Client: The target is a DUF1488 domain-containing protein from Gammaproteobacteria, possibly just one domain of it: MNNEYRGMSVSAIKELVKNTDKNIVAIAKPYCGSFLQGQGYILNIVDGDQVFIVASYRSNMKLYKRADALLNDAHDMGLTSVRFDFEPNEN

My starting binder is an antibody Fv: VH: QVQLVQSGAEVRKPGASVKVSCKASGDDLTNVIISWVRQAPGQGLEWMGSILPDEGKTAYAQKFQGRVTITADESTSTAYMELSSLRSEDTAIYYCARFSDLDGSDASWGKGTLVTVSS VL: DIQMTQSPSTLSASIGDRVTITCRASEGISNWLAWYQQKPGKAPKLLIYKATNLQSGAPSRFSGSGSGTDFTLTISSLQPDDFATYYCQQQGKAPVTFGGGTKLEIK

Structure prediction before any mutation:
């Protein structure tokens, strides 16, 4: 199990999607932020055995507060679908 | 890595206000939370409030609501905490702390600012 | 407010001992818990963030475990530099709260 996520920019993922013969699976997962960040979603990109997280310019992980922003990035990357997975409520 | 430089010690009378600054050097205030934490002599750590400068979003401890104002100036990489209506029990060391807004990593703490409130 | 109950308040131990300090949250905070070390006259220093992650530069003898409400800081083999006061802090829900501290003293 890999506890480390590899951040990948929107432009790099766009290149990955463009250059692969295989379906890339995009999975939006809830991210339970800290006391000021709040809740949002992170976007995982699954390419076979590898999992990447969509990154921003300043961070290894882009937190999406709005679904439309996530969907706009997904569309810009050339993805045709995004699956939203909800995690069990833990704690 | 990032250093937080706080303004110098202050002495105030009850009823006055104090404003402490916290300048980040070596980086800006993006993707971070700035927290203000105080410690009275011989006591534990007490959170006063925080700011997320990217969004201008603040949260304050209920105990200080109405007396504390936390602001940030991104152009100077400086955060401020102003505490009004000072009482003798506000005598403490006031720390600023900076950490990642995503996971709380890479925390940096200022050296603290002693504020003494005496009649 | 989420109350953080930290125990023990004082702990006496010898160099080389395995030391365990616990912190319990009154409500679930997921893994939003930090551990700090503070020496007299100094600012706190981050050891562990998000319950289990060792901060870069912190000694590897420190480890954190737990999630939800029950959290533990472990020092695998106590060193002279480790005599200090330790605090947990929850960052999951405002207001942010600290545990009361554990003073780790030489036996």
């Amino acid at each position: 199990m890999n506890n480390e996520y590899r951040g990948m920019s929107v432009s790099a993922i766009k290149e990955l999607v463009k250059n692969t013969d295989k379906n890339i699976v995009a999975i939006a997962k809830p991210y339970c932020g800290s006391f000021l960040q709040g809740q949002g979603y992170i976007l995982n990109i699954v390419d076979g055995d590898q999992v990447f997280i969509v990154a921003s310019y300043r961070s290894n992980m882009k937190l999406y507060k709005r679904a439309d922003a996530l969907l706009n990035d997904a569309h810009d990357m050339g993805l045709t679908s995004v699956r939203f997975d909800f995690e069990p409520n833990e704690n | 890595q990032v250093q937080l430089v706080q303004s110098g010690a202050e002495v105030r009378k009850p009823g006055a206000s104090v404003k402490v600054s916290c300048k980040a050097s070596g980086d800006d205030l993006t993707n971070v939370i700035i927290s203000w934490v105080r410690q009275a002599p011989g006591q534990g750590l007490e959170w006063m409030g925080s700011i997320l400068p990217d969004e201008g979003k603040t949260a304050y401890a209920q105990k200080f609501q109405g007396r504390v104002t936390i602001t940030a100036d991104e152009s100077t990489s400086t955060a401020y905490m102003e505490l009004s209506s000072l009482r003798s029990e506000d005598t403490a060391i006031y720390y600023c702390a900076r950490f990642s807004d995503l996971d709380g990593s890479d925390a940096s703490w200022g050296k603290g600012t002693l504020v003494t409130v005496s009649s | 407010d989420i109350q953080m109950t930290q125990s023990p308040s004082t702990l006496s131990a010898s160099i080389g001992d395995r030391v365990t300090i616990t912190c319990r949250a009154s409500e679930g905070i997921s893994n939003w818990l930090a551990w700090y070390q503070q020496k007299p006259g100094k600012a706190p220093k981050l050891l562990i963030y998000k319950a289990t992650n060792l901060q870069s530069g912190a000694p590897s003898r420190f480890s954190g475990s737990g999630s939800g409400t029950d959290f533990t800081l472990t020092i695998s083999s106590l060193q002279p530099d480790d005599f200090a006061t330790y605090y947990c802090q929850q960052q999951g829900k405002a207001p942010v709260t600290f545990g009361g501290g554990t003073k780790l003293e030489i036996k």

Where does it sit?

Consultant: It covers a hydrophobic patch, the target's Phe35 and Leu36, and forms salt bridges with the target's Arg58 and Lys65. Binder residues carry H: or L: for the heavy or light chain, numbered sequentially along each; unprefixed residues are the target's. All structures and outcomes here come from computation, not experiment.

Client: What happens with L:Trp32Lys + L:Gln91Leu?

Consultant: This candidate is predicted to bind more weakly than the start, which remains the parent, our best design so far. In CDR-L1, L:Trp32 lies against Tyr31, Gly33 and Ser34, while L:Gln91 in CDR-L3 makes a backbone hydrogen bond with Phe35. Losing the broad aromatic ring may hurt, but the candidate cannot be placed reliably, and either swap could be responsible.

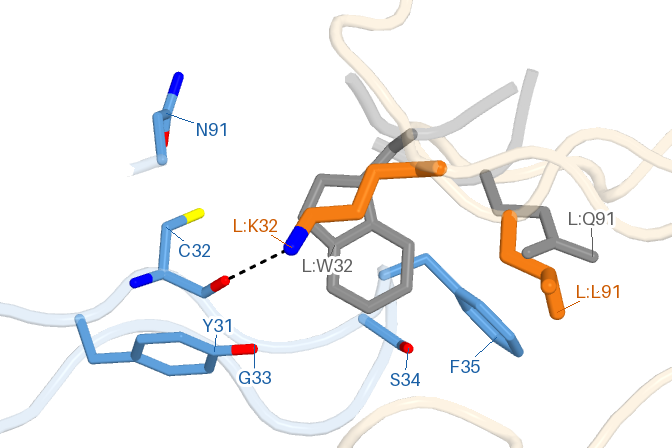
L:Trp32Lys + L:Gln91Leu near Tyr31 through Phe35, with old side chains gray, new ones orange and target residues blue. The close-ups each come from a single predicted structure, whose polar contacts are dashed; some don't hold up in repeat predictions, and the text doesn't count them.

Client: How about H:Asn31Glu + H:Phe99His?

Consultant: Predicted affinity increases, making this the parent. In CDR-H1, H:Asn31 only grazes Arg58 and Ser59; the longer glutamate hydrogen-bonds to Ser56 and rests against Arg58, whose positive charge plausibly suits it. In CDR-H3, H:Phe99 brushes Phe35, while histidine finds no lasting contact. Elsewhere, H:Thr30 gains a backbone hydrogen bond to Arg58, and L:Trp32 loses its hydrogen bonds. Neither swap can take sole credit.

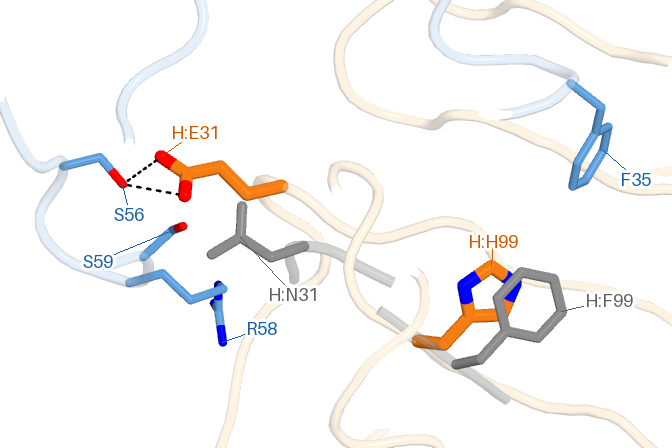
H:Asn31Glu + H:Phe99His with Phe35, Ser56, Arg58 and Ser59.

Client: And H:Glu31Asn + L:Gln91Ala?

Consultant: It scores far below the parent, which stays. The swaps remove the glutamate that reaches Ser56 and Arg58 and shorten a residue whose backbone bonds to Phe35. Alanine could in principle keep that bond, and without a dependable pose the cause is unclear.

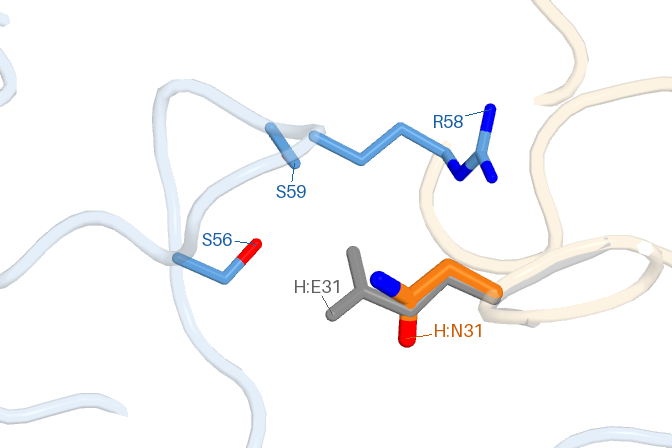
H:Glu31Asn, laid onto the parent's pose, beside Ser56, Arg58 and Ser59.

Client: What does H:Leu52Tyr + H:Glu55Asn + L:Gln91Met do?

Consultant: It is expected to be a stronger binder, and all three swaps carry forward. The pose shifts. In CDR-H2, H:Leu52 touches Leu36 and Gln37, whereas tyrosine hydrogen-bonds to Phe35's backbone and leans on Gly38 and Lys65. H:Asn55 trades the glutamate's salt bridge with Lys65 for a hydrogen bond to its backbone, and H:Asp101 takes over the charge pairing. L:Met91 nestles against Leu36, its backbone bond moving there from Phe35. The gain may reflect this whole rearrangement.

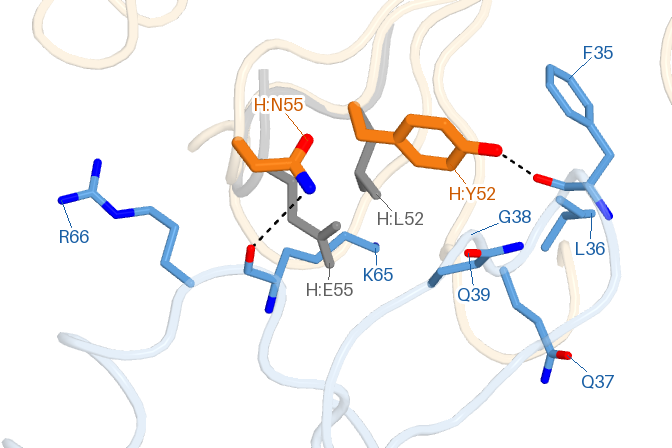
H:Leu52Tyr + H:Glu55Asn near Phe35, Gly38 and Lys65, with the old binder laid onto the new pose.

Client: What about H:Tyr52Gln alone?

Consultant: Predicted affinity decreases sharply, so tyrosine stays. Glutamine touches Gln37 instead of Phe35, Gly38 and Lys65, and the binder shifts. Being able to hydrogen-bond is apparently insufficient here; tyrosine's rigid ring probably supplies both reach and packing surface.

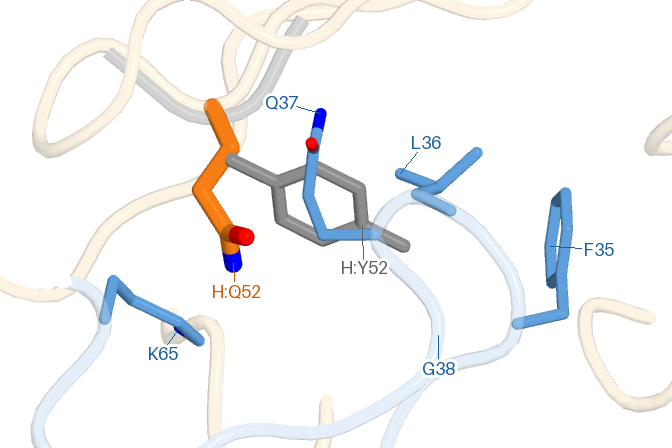
H:Tyr52Gln with Phe35, Gln37, Gly38 and Lys65.

Client: And L:Gly92His?

Consultant: This candidate is predicted to bind more tightly and becomes the parent. Either residue at this CDR-L3 position bonds backbone to backbone with Phe35, so the direct contact doesn't explain the gain. Elsewhere, H:Tyr52 now presses on Phe35 and H:Leu102 on Leu63. Replacing flexible glycine may steady the loop.

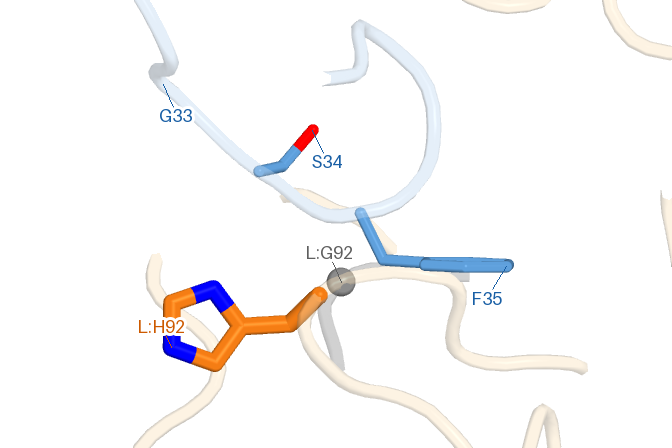
L:Gly92His beside Gly33, Ser34 and Phe35.

Client: How does H:Glu31Asn + H:Asn55Glu + L:His92Gly fare?

Consultant: By the model, it is much less likely to bind, and the parent stands. Each reversion gives up hydrogen bonding: H:Asn31 with Ser56 and Ser59, H:Glu55 with Lys65's backbone, and L:Gly92 with Phe35's. H:Ile33 and H:Trp47 also lose their hold on Phe35, so the damage looks widespread.

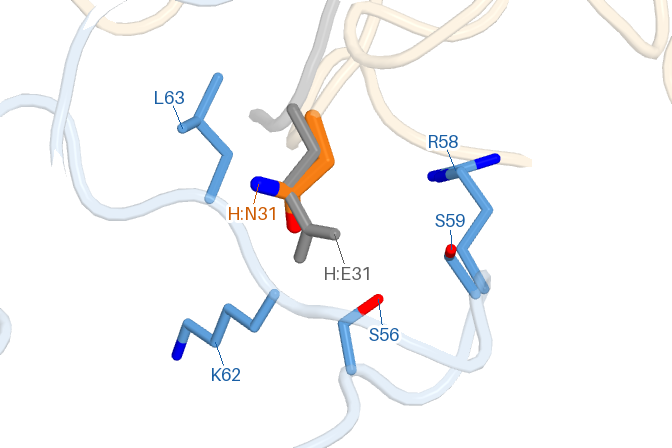
H:Glu31Asn near Ser56, Arg58, Ser59 and Leu63.

Client: What of H:Ser100Thr + L:His92Ala?

Consultant: That is expected to be a far weaker binder, so neither swap is kept. H:Ser100 in CDR-H3 only skims Leu36, and threonine has no stable partner. L:Ala92 loses the backbone bond to Phe35, and H:Tyr52 lets go of Phe35 and Gly38. Simply avoiding glycine may not be enough, though the threonine could also be at fault.

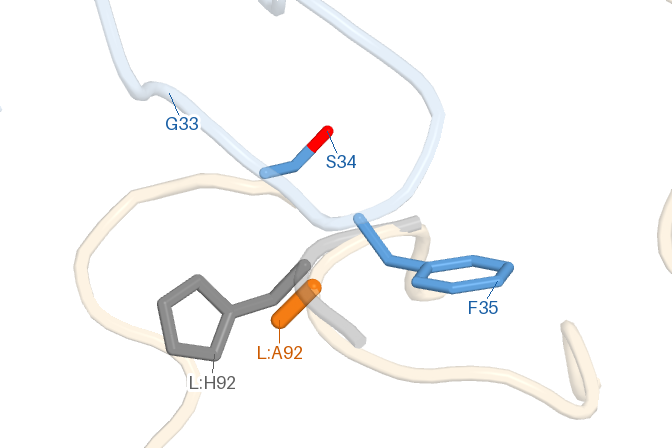
L:His92Ala with Gly33, Ser34 and Phe35.

Client: And H:Asp28Gly + H:Asp54Gly + H:Gly104Arg?

Consultant: It scores far below the parent and is dropped. In the parent, H:Asp28 pairs with Arg58, H:Asp54 rests on Lys65, and H:Gly104 hardly meets Leu36. Removing acids while adding arginine plausibly works against this basic site, but no trustworthy pose shows the new contacts.

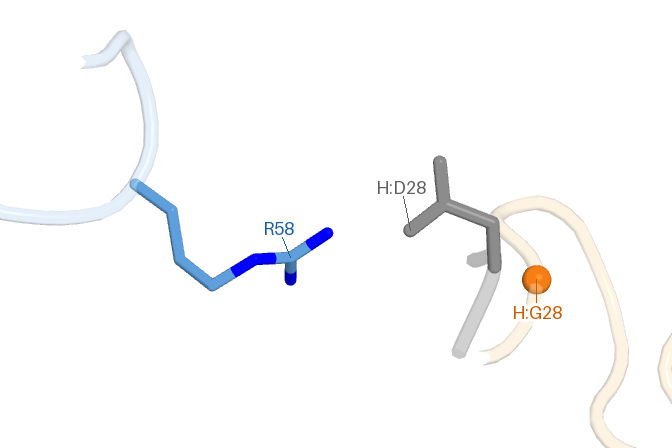
H:Asp28Gly, laid onto the parent's pose, near Arg58.

Client: What does H:Asp28Thr do by itself?

Consultant: The candidate is predicted to bind more weakly, so aspartate remains. Its salt bridge from CDR-H1 to Arg58 disappears, and neutral threonine holds nothing in return. Packing on Lys65 and Leu63 also thins. The charge pair appears useful.

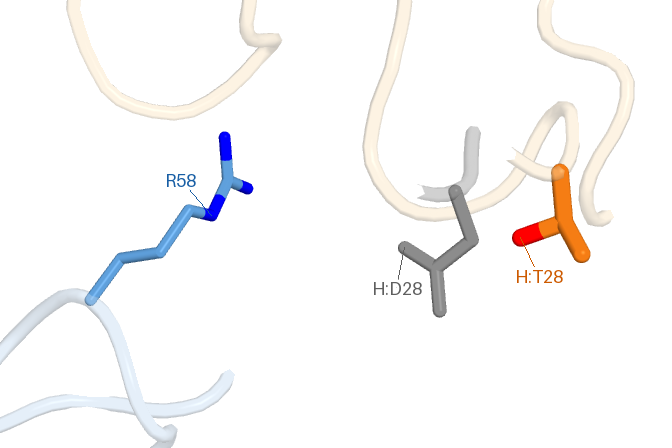
H:Asp28Thr beside Arg58.

Client: How about H:Thr30Tyr + H:Arg98Asp + H:Leu102Ile?

Consultant: Predicted affinity decreases steeply, leaving the parent in place. There, H:Thr30 hydrogen-bonds to Arg58, while H:Leu102 in CDR-H3 fits against Met61 and Leu63. Replacing H:Arg98 removes a like charge near Arg58, but any benefit may be outweighed by changes in loop shape. The candidate has no reliable placement, so the cause stays open.

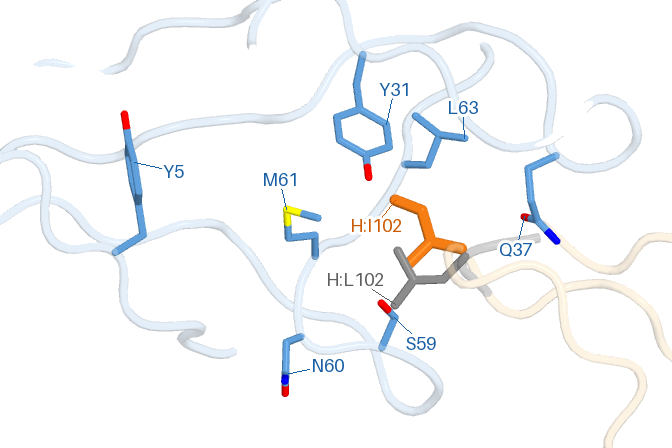
H:Leu102Ile with Gln37, Met61 and Leu63.

Client: And H:Asn55Ser + H:Arg98Leu?

Consultant: The model makes this much less likely to bind, and the parent is unchanged. Serine still touches Lys65 but lacks asparagine's bond to its backbone and contact with Arg66. H:Leu98 has no lasting target contact, and the pose shifts. H:Arg98 might support its loop despite the nearby Arg58, though neither swap is isolated.

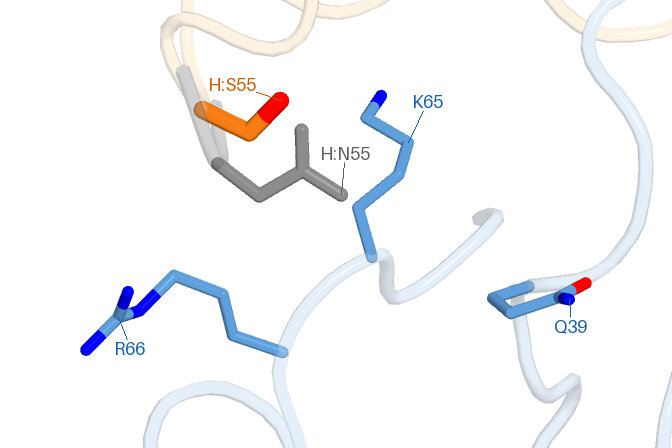
H:Asn55Ser near Gln39, Lys65 and Arg66.

Client: What happens with H:Glu31Phe + H:Tyr52Leu + H:Ser100Asn?

Consultant: It is predicted to bind far more weakly and is set aside. In a shifted pose, H:Phe31 spreads across Tyr57 through Asn60, and H:Asn100 hydrogen-bonds to Asn60. However, H:Leu52 touches only Leu36, giving up tyrosine's contacts, and H:Asp27 and H:Asp28 lose their salt bridges with Arg58. The new contacts seemingly cannot repay those losses.

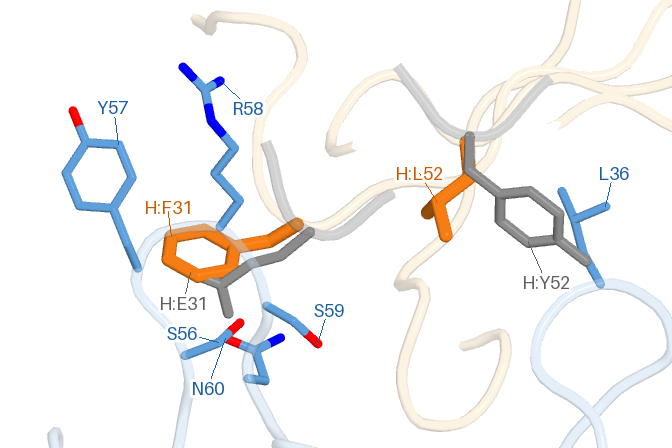
H:Glu31Phe + H:Tyr52Leu near Leu36 and Ser56 through Asn60, with the old binder laid onto the new pose.

Client: What about H:Gly104Arg alone?

Consultant: This candidate scores far below the parent, so glycine stays. Glycine's contact with Leu36 is marginal and arginine gains no steady partner, yet H:Tyr52 loses packing on Phe35, as does L:Trp32 on Ser34 and Gln37. Bulk or positive charge in CDR-H3 may disturb the interface indirectly, which could also account for the earlier candidate containing this swap.

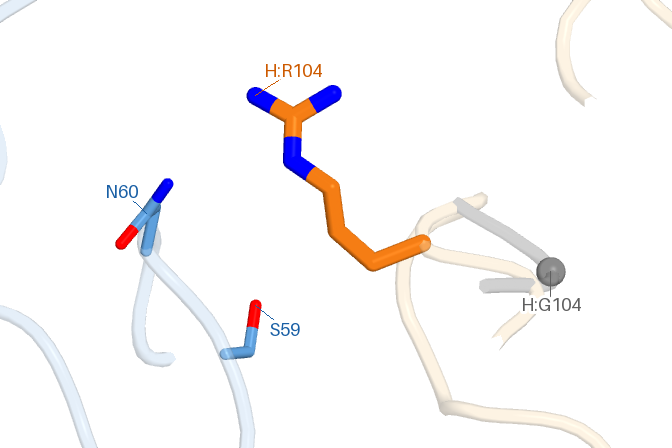
H:Gly104Arg near Ser59 and Asn60, with the old binder laid onto the new pose.

Client: And H:Glu31Trp?

Consultant: Predicted affinity is about the same, and the parent is retained. Tryptophan exchanges the hydrogen bonds to Ser56 and Ser59 for packing across Tyr57 and Arg58. Arg58 loses its salt bridges with H:Asp27 and H:Asp28 but pairs with H:Asp101. These changes may cancel, suggesting glutamate is not essential here.

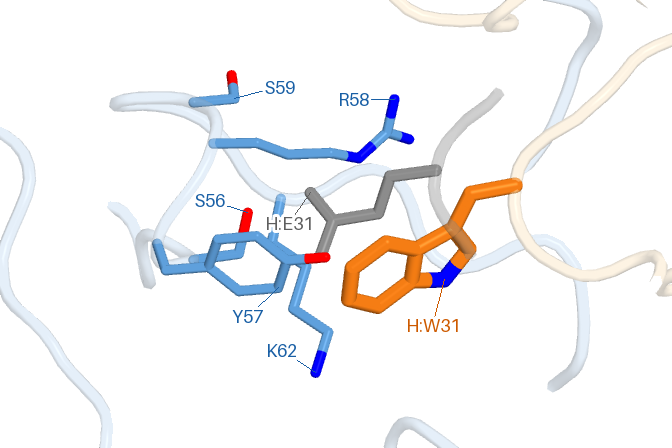
H:Glu31Trp with Ser56, Tyr57, Arg58 and Ser59.

Client: Which design is best overall?

Consultant: The one carrying H:Asn31Glu + H:Leu52Tyr + H:Glu55Asn + H:Phe99His + L:Gln91Met + L:Gly92His. It is expected to be a much stronger binder than the start, with moderate confidence in its modelled interface: VH: QVQLVQSGAEVRKPGASVKVSCKASGDDLTEVIISWVRQAPGQGLEWMGSIYPDNGKTAYAQKFQGRVTITADESTSTAYMELSSLRSEDTAIYYCARHSDLDGSDASWGKGTLVTVSS VL: DIQMTQSPSTLSASIGDRVTITCRASEGISNWLAWYQQKPGKAPKLLIYKATNLQSGAPSRFSGSGSGTDFTLTISSLQPDDFATYYCQQMHKAPVTFGGGTKLEIK

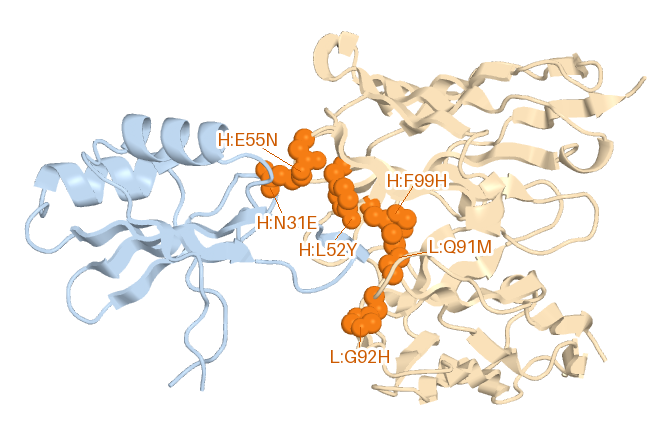
The whole final complex, with the target pale blue, the binder pale orange and side chains that differ from the start as orange spheres.

Client: So what does this target want from a binder?

Consultant: The predictions favor enclosing Phe35 and Leu36 with hydrophobic and aromatic side chains, including H:Ile33, H:Trp47, H:Tyr52, L:Met91 and L:Val96, while hydrogen-bonding to the backbone there. Single swaps support H:Tyr52 and L:His92 most directly. Alongside, L:Trp32 covers Gly33 and Ser34, and H:Leu102 meets Met61 and Leu63.

At the basic residues, they favor acidic and polar partners: H:Asp27, H:Asp28 and H:Thr30 for Arg58, with glutamate or tryptophan at H:31, and H:Asp54, H:Asn55 and H:Asp101 for Lys65. They disfavor losing the ring at H:52, removing the acid at H:28, or putting arginine in place of H:Gly104. Replacing L:Trp32, H:Asn55 or H:Arg98 also looks risky, although that evidence comes only from combined swaps.